# Side-chain replacements in a minibinder against KhpA

The surface covered by the binder on KhpA, a bacterial RNA-binding protein, was formed mainly by two helical stretches, with hydrophobic side chains in the middle and lysines and arginines around them. The 74-residue minibinder met this surface with its first and third helices. All structures and binding outcomes described here were predicted by computer, and none was measured.

Target sequence: MLYRLCLFLVSALVDDPTQIEIERIETEKIDIILIKAGKEDQGKIVGKKGKTIDSLRTFLAGIANRVGKEIVVDIIEK

Starting binder sequence: SEDDVDLYKAFHPIAKLIVKFYRLEGVPEKAIKRLEKKLEKVKNAIESGDPKAGLLVAQLISAIIDATIEYLYN

The two are predicted to dock like this:
């Protein structure tokens, strides 16, 4: 569910969601989501001063913590 | 205040998208409308310079997380 929500949010923020790749590593305690985007789309996901990605992290972390998990969301260049 | 405007600008668009996701996932419309009411309260508080705007944003974030757990995570 966290992956589907993250994918939905990222896809809504970028110009061409078909160019977005998301890699996930799931364990019992930690979910790691790596968003692979071109440089222009990275800027749209990160937002000014990182405020957009930080807002996304806040919601996802709050949800994960309620079910006893940690989540790491990060962006890397394709 | 300026801090409240920054908080609104950062969280409100993401919160709107999450509510859209919930509607597409089949969360009951009654619950969706309650969340949309909280979104409107935050918007109005920011636009009016209400000193409680930060508290309302925190309450909105908490309500969205609670709805995710109640309707989608279970």
């Amino acid at each position: 569910m966290l992956y589907r929500l993250c994918l939905f949010l990222v896809s809504a923020l970028v110009d061409d969601p078909t160019q977005i790749e998301i890699e996930r590593i799931e364990t019992e305690k930690i979910d790691i989501i790596l968003i692979k985007a071109g440089k222009e789309d990275q800027g749209k996901i990160v937002g000014k001063k990182g405020k957009t990605i930080d807002s996304l992290r806040t919601f996802l972390a709050g949800i994960a913590n309620r079910v006893g998990k940690e989540i790491v969301v990060d962006i890397i260049e394709k | 205040s300026e801090d409240d405007v920054d908080l609104y600008k950062a969280f409100h668009p993401i919160a709107k998208l999450i509510v859209k996701f919930y509607r597409l996932e089949g969360v009951p419309e009654k619950a969706i409308k309650r969340l949309e009411k909280k979104l409107e309260k935050v918007k109005n508080a920011i636009e009016s310079g209400d000193p409680k705007a930060g508290l309302l944003v925190a309450q909105l974030i908490s309500a969205i997380i609670d709805a995710t757990i109640e309707y989608l995570y279970n």

At the outset, the binder's helix 1 lay against target residues from R4 to L13 and from K51 to F59. Helix 3 and the loop after it covered the target's F59, G62, I63, R66, V67 and M1.

(1) The model suggested that F21I left affinity for KhpA far lower than that of the starting design. In helix 1, F21 had rested against the target's R4, L5 and F8. The mutant could not be placed reliably on the target, so its contacts were unknown, but a smaller, branched side chain probably could not fill in for the broad ring.

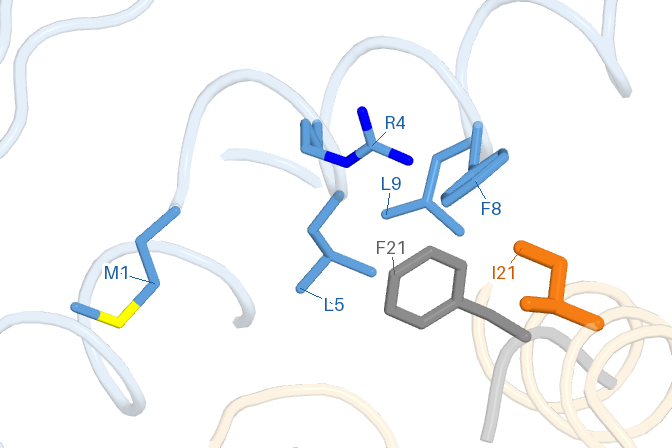
The F21I replacement, with the old side chain in gray, the new one in orange and target residues, including R4, L5 and F8, in blue. The close-ups each come from a single predicted structure, whose polar contacts are dashed; the text follows the consensus of the predictions, so the two can differ.

(2) For the F11W mutant, binding was expected to be much weaker than the starting design's. Tryptophan at this helix 1 position touched the same target residues as phenylalanine, namely S55, T58 and F59, while the binder's I14 lost contact with S55. The larger ring may have crowded its surroundings.

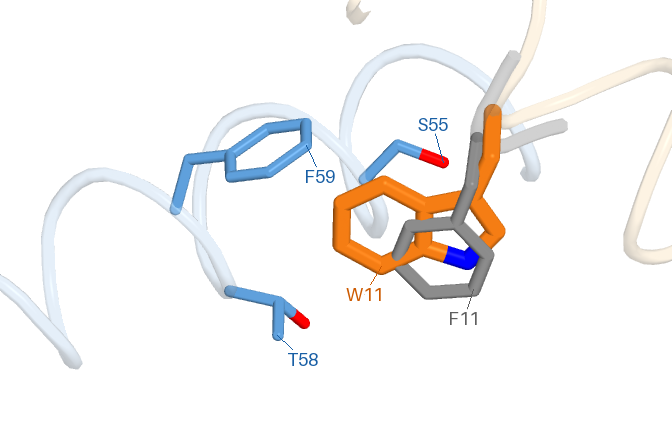
The F11W replacement beside target residues S55, T58 and F59.

(3) The D66S mutant was predicted to bind about as well as the starting design, which was retained. In helix 3, D66 had formed a salt bridge with the target's R66, whereas serine only grazed that arginine. The charge pair apparently contributed little, as is common when water competes for both partners.

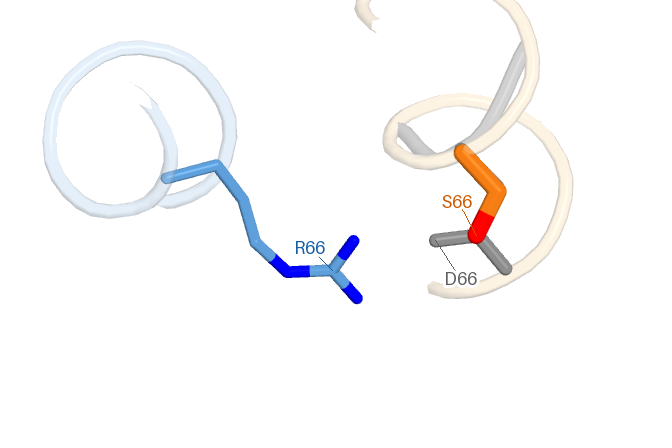
The D66S replacement beside target residue R66.

(4) According to the model, A15R left affinity far lower than before. This helix 1 alanine had made only marginal contact with the target's F59, and no dependable bound arrangement emerged for the mutant. A long, charged side chain was probably hard to accommodate so near a hydrophobic surface.

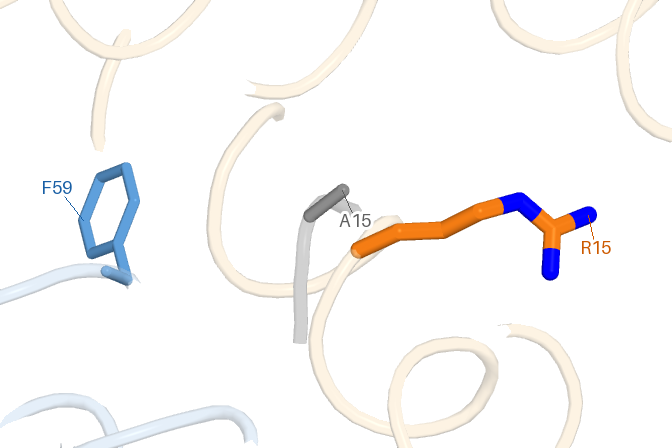
The A15R replacement beside target residue F59.

(5) For the T68A mutant, binding was expected to be much stronger than the starting design's, and the replacement was carried forward. Threonine in helix 3 had touched the target's M1 and I63. Alanine touched only I63, and the binder's I18 gained contact with the target's L5. Removing bulk and a hydroxyl group may have let the hydrophobic surfaces settle together.

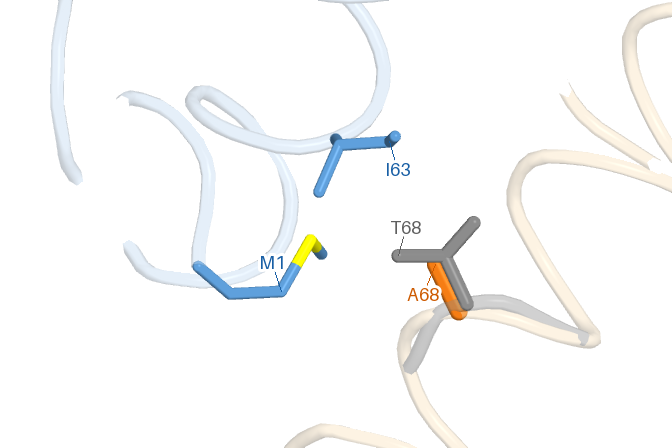
The T68A replacement beside target residues M1 and I63.

(6) The Y73F mutant was predicted to bind as well as the best design so far, and was not adopted. From the binder's terminal loop, either ring lay against the target's M1, I63 and V67. The tyrosine hydroxyl therefore seemed dispensable on this nonpolar patch.

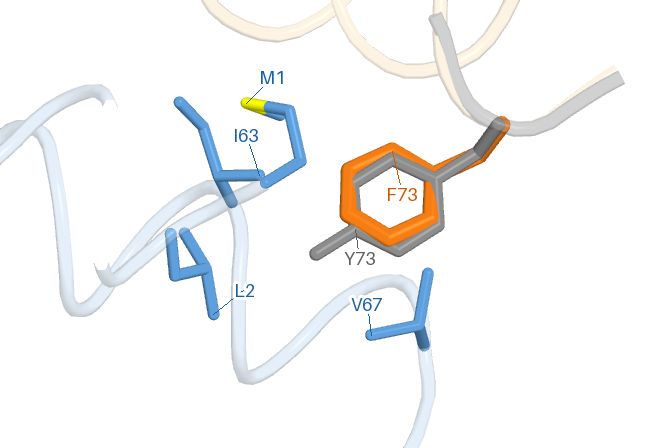
The Y73F replacement beside target residues M1, L2, I63 and V67.

(7) The model suggested that I69V left affinity about where it was, so isoleucine stayed. Both side chains leaned from helix 3 onto the target's R66. Valine, although one carbon smaller, apparently offered enough surface to maintain that contact.

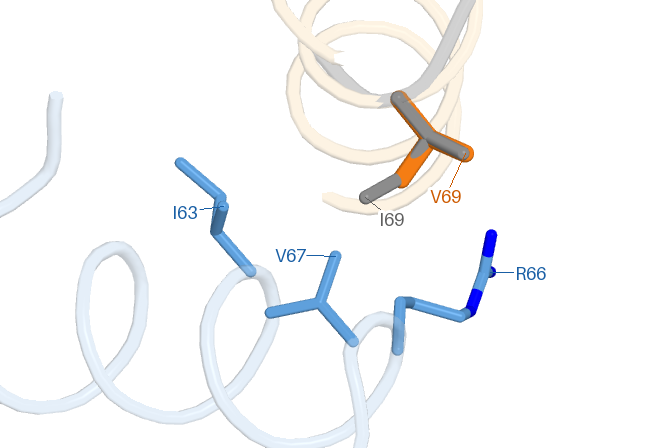
The I69V replacement beside target residues I63, R66 and V67.

(8) For the I18T mutant, binding was expected to be weaker than that of the best design so far. Isoleucine in helix 1 had reached the target's L5, L9 and F59, of which threonine kept only L5. New contacts from binder I14 to target T52 and from binder L17 to target F8 did not make up the difference. A polar hydroxyl probably suited this hydrophobic site poorly.

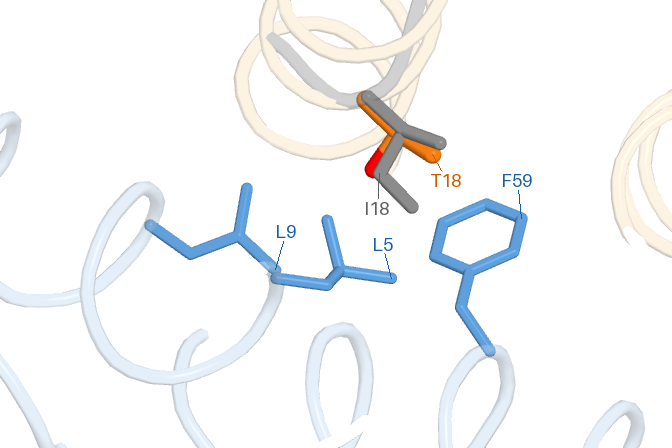
The I18T replacement beside target residues L5, L9 and F59.

(9) The D6E mutant was predicted to bind about as tightly as the best design so far, and was set aside. Aspartate, early in helix 1, had rested against the target's K51, and the longer glutamate added a salt bridge to that contact. The cost of desolvating and ordering two flexible side chains may have offset the attraction.

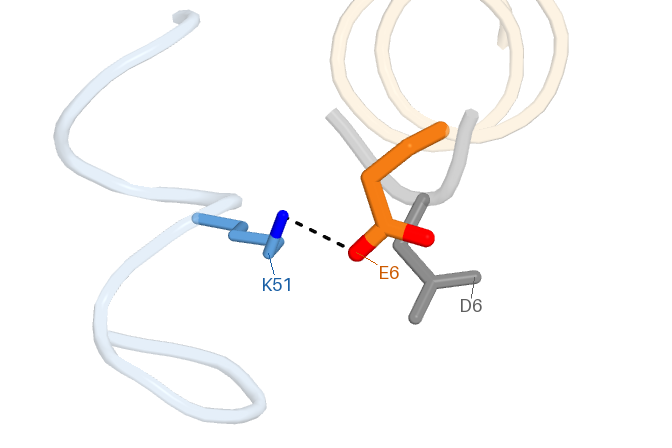
The D6E replacement beside target residue K51.

(10) The model indicated that A68L left affinity far lower than before. Leucine kept alanine's contact with the target's I63 and also reached M1, as threonine had. Since both a polar and a nonpolar larger residue fared much worse than alanine, size seemed the likeliest constraint at this helix 3 position.

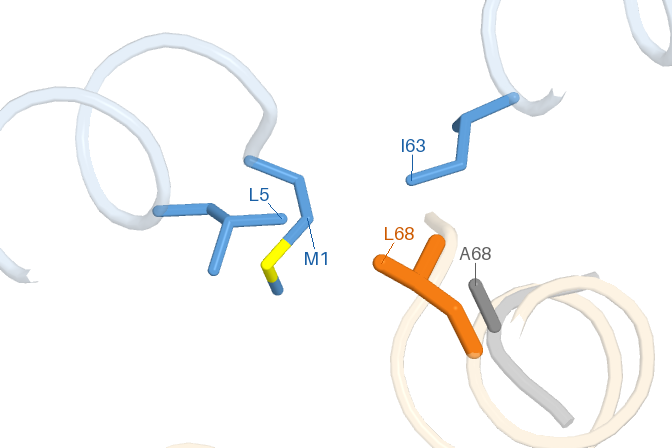
The A68L replacement beside target residues M1, L5 and I63.

(11) For the K20R mutant, expected binding was on par with that of the best design so far, and lysine was kept. Either residue lay against the target's F8 from helix 1. Both offer an aromatic ring a long chain ending in a positive charge, which may explain their equivalence.

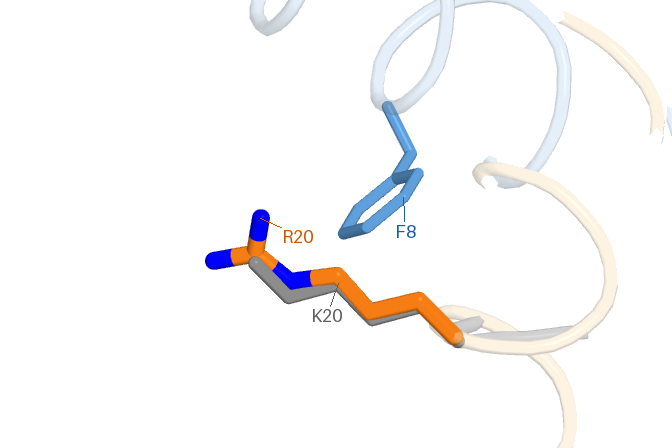
The K20R replacement beside target residue F8.

(12) The D66Q mutant was predicted to bind as well as the best design so far, and was not taken further. Glutamine exchanged the salt bridge to the target's R66 for a hydrogen bond. Together with the serine mutant, this suggested that helix 3 did not need a negative charge here.

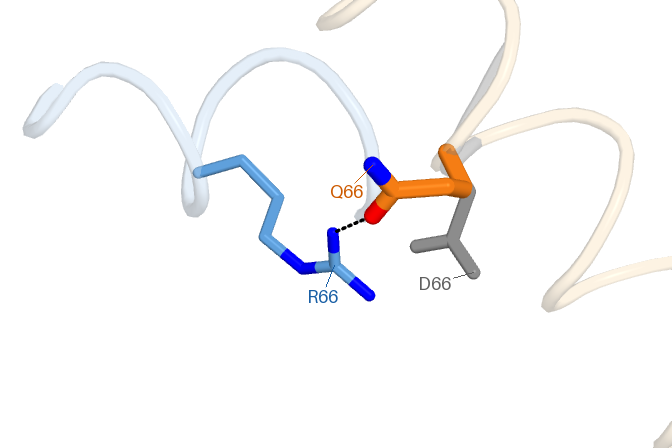
The D66Q replacement beside target residue R66.

(13) The model suggested that P13L left affinity higher than before, and it was carried forward with T68A. Proline had made no consistent target contact, and leucine only brushed the target's own L13. The binder's F11 gained a backbone hydrogen bond to target S55, while binder I18 lost contact with target L5. Because proline interrupts helical hydrogen bonding, the benefit may have come from a more regular helix 1.

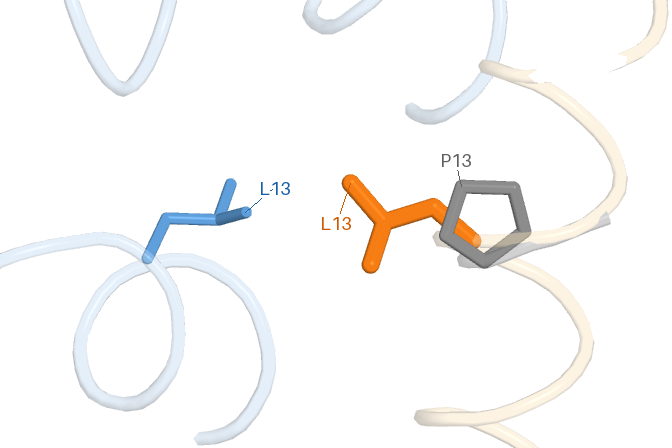
The binder's P13L replacement beside the target's L13.

(14) For the F11H mutant, binding was expected to match that of the best design so far, and phenylalanine remained. Histidine still touched the target's S55 and T58 and hydrogen-bonded to S55, in place of the earlier backbone bond, but no longer reached F59. Binder I18 regained target L5, and binder I14 lost target L13. A compact polar ring thus seemed acceptable where tryptophan, in an earlier background, had not been.

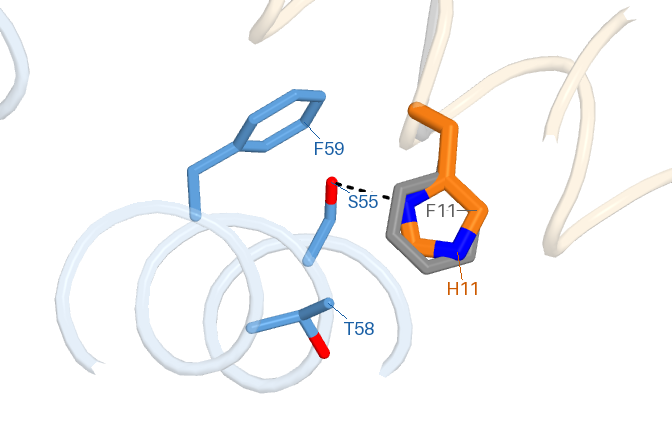
The F11H replacement beside target residues S55, T58 and F59.

(15) The I18V mutant was predicted to bind about as tightly as the best design so far, and was not retained. Valine kept the target's L9 and traded F59 for L5, while binder I61 gained contact with target T58. Valine resembles threonine in shape, so the earlier loss with I18T probably reflected polarity more than size.

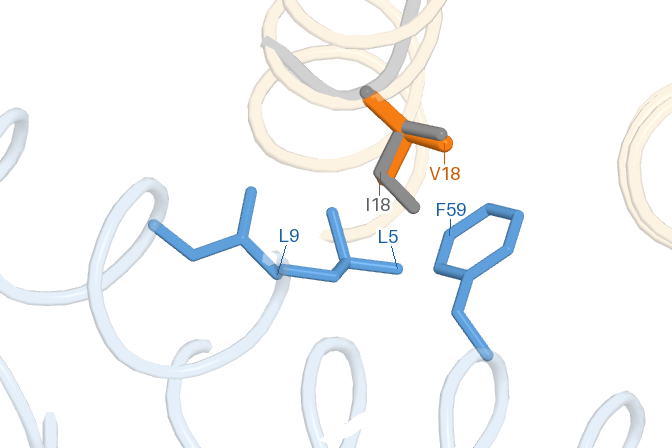
The I18V replacement beside target residues L5, L9 and F59.

(16) In the model, L13W left affinity about where it was, and leucine stayed in the binder. Tryptophan settled against the target's L13, which leucine had scarcely reached, and binder I18 regained target L5. That fuller contact brought no clear gain supported the idea that removing proline was what had mattered here.

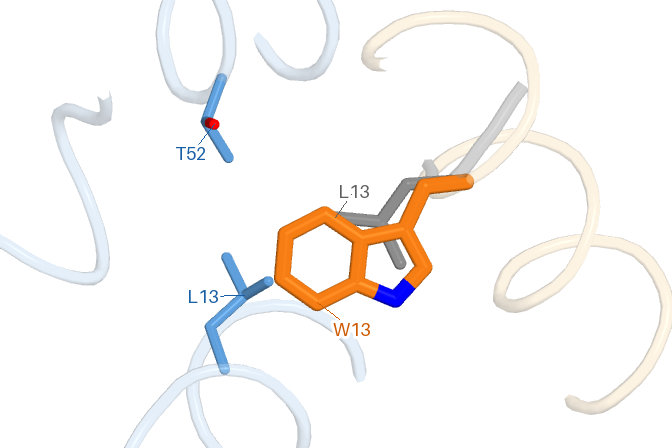
The binder's L13W replacement beside target residues L13 and T52.

The best design overall was mutant 13, which carried P13L and T68A. It was predicted to bind far more strongly than the starting design, and its interface was modelled with confidence.

Final binder sequence: SEDDVDLYKAFHLIAKLIVKFYRLEGVPEKAIKRLEKKLEKVKNAIESGDPKAGLLVAQLISAIIDAAIEYLYN

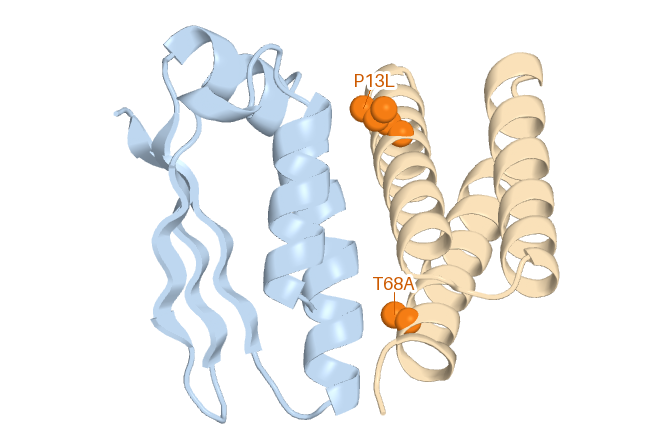
The final complex, with KhpA in pale blue, the binder in pale orange and the side chains changed by P13L and T68A as orange spheres.

Taken together, the predictions favored a closely fitted, largely hydrophobic binding face. On binder helix 1, they preferred phenylalanine at position 21 against the target's R4, L5 and F8, isoleucine or valine at 18, and a ring no larger than phenylalanine at 11. Alanine was the best residue tried at binder positions 15 and 68, facing the target's F59 and I63 respectively, and either leucine or tryptophan served at 13. The binder's I14, L17, I61, I64 and I65 also lined the modelled interface, but were not varied.

Binder positions 6, 20, 66, 69 and 73 tolerated the replacements tried, and neither adding a salt bridge at 6 nor removing one at 66 appreciably changed predicted affinity. The predictions argued against bulk at 68, arginine at 15, tryptophan at 11, a polar side chain at 18, exchanging the ring at 21 for isoleucine, and proline in the middle of helix 1.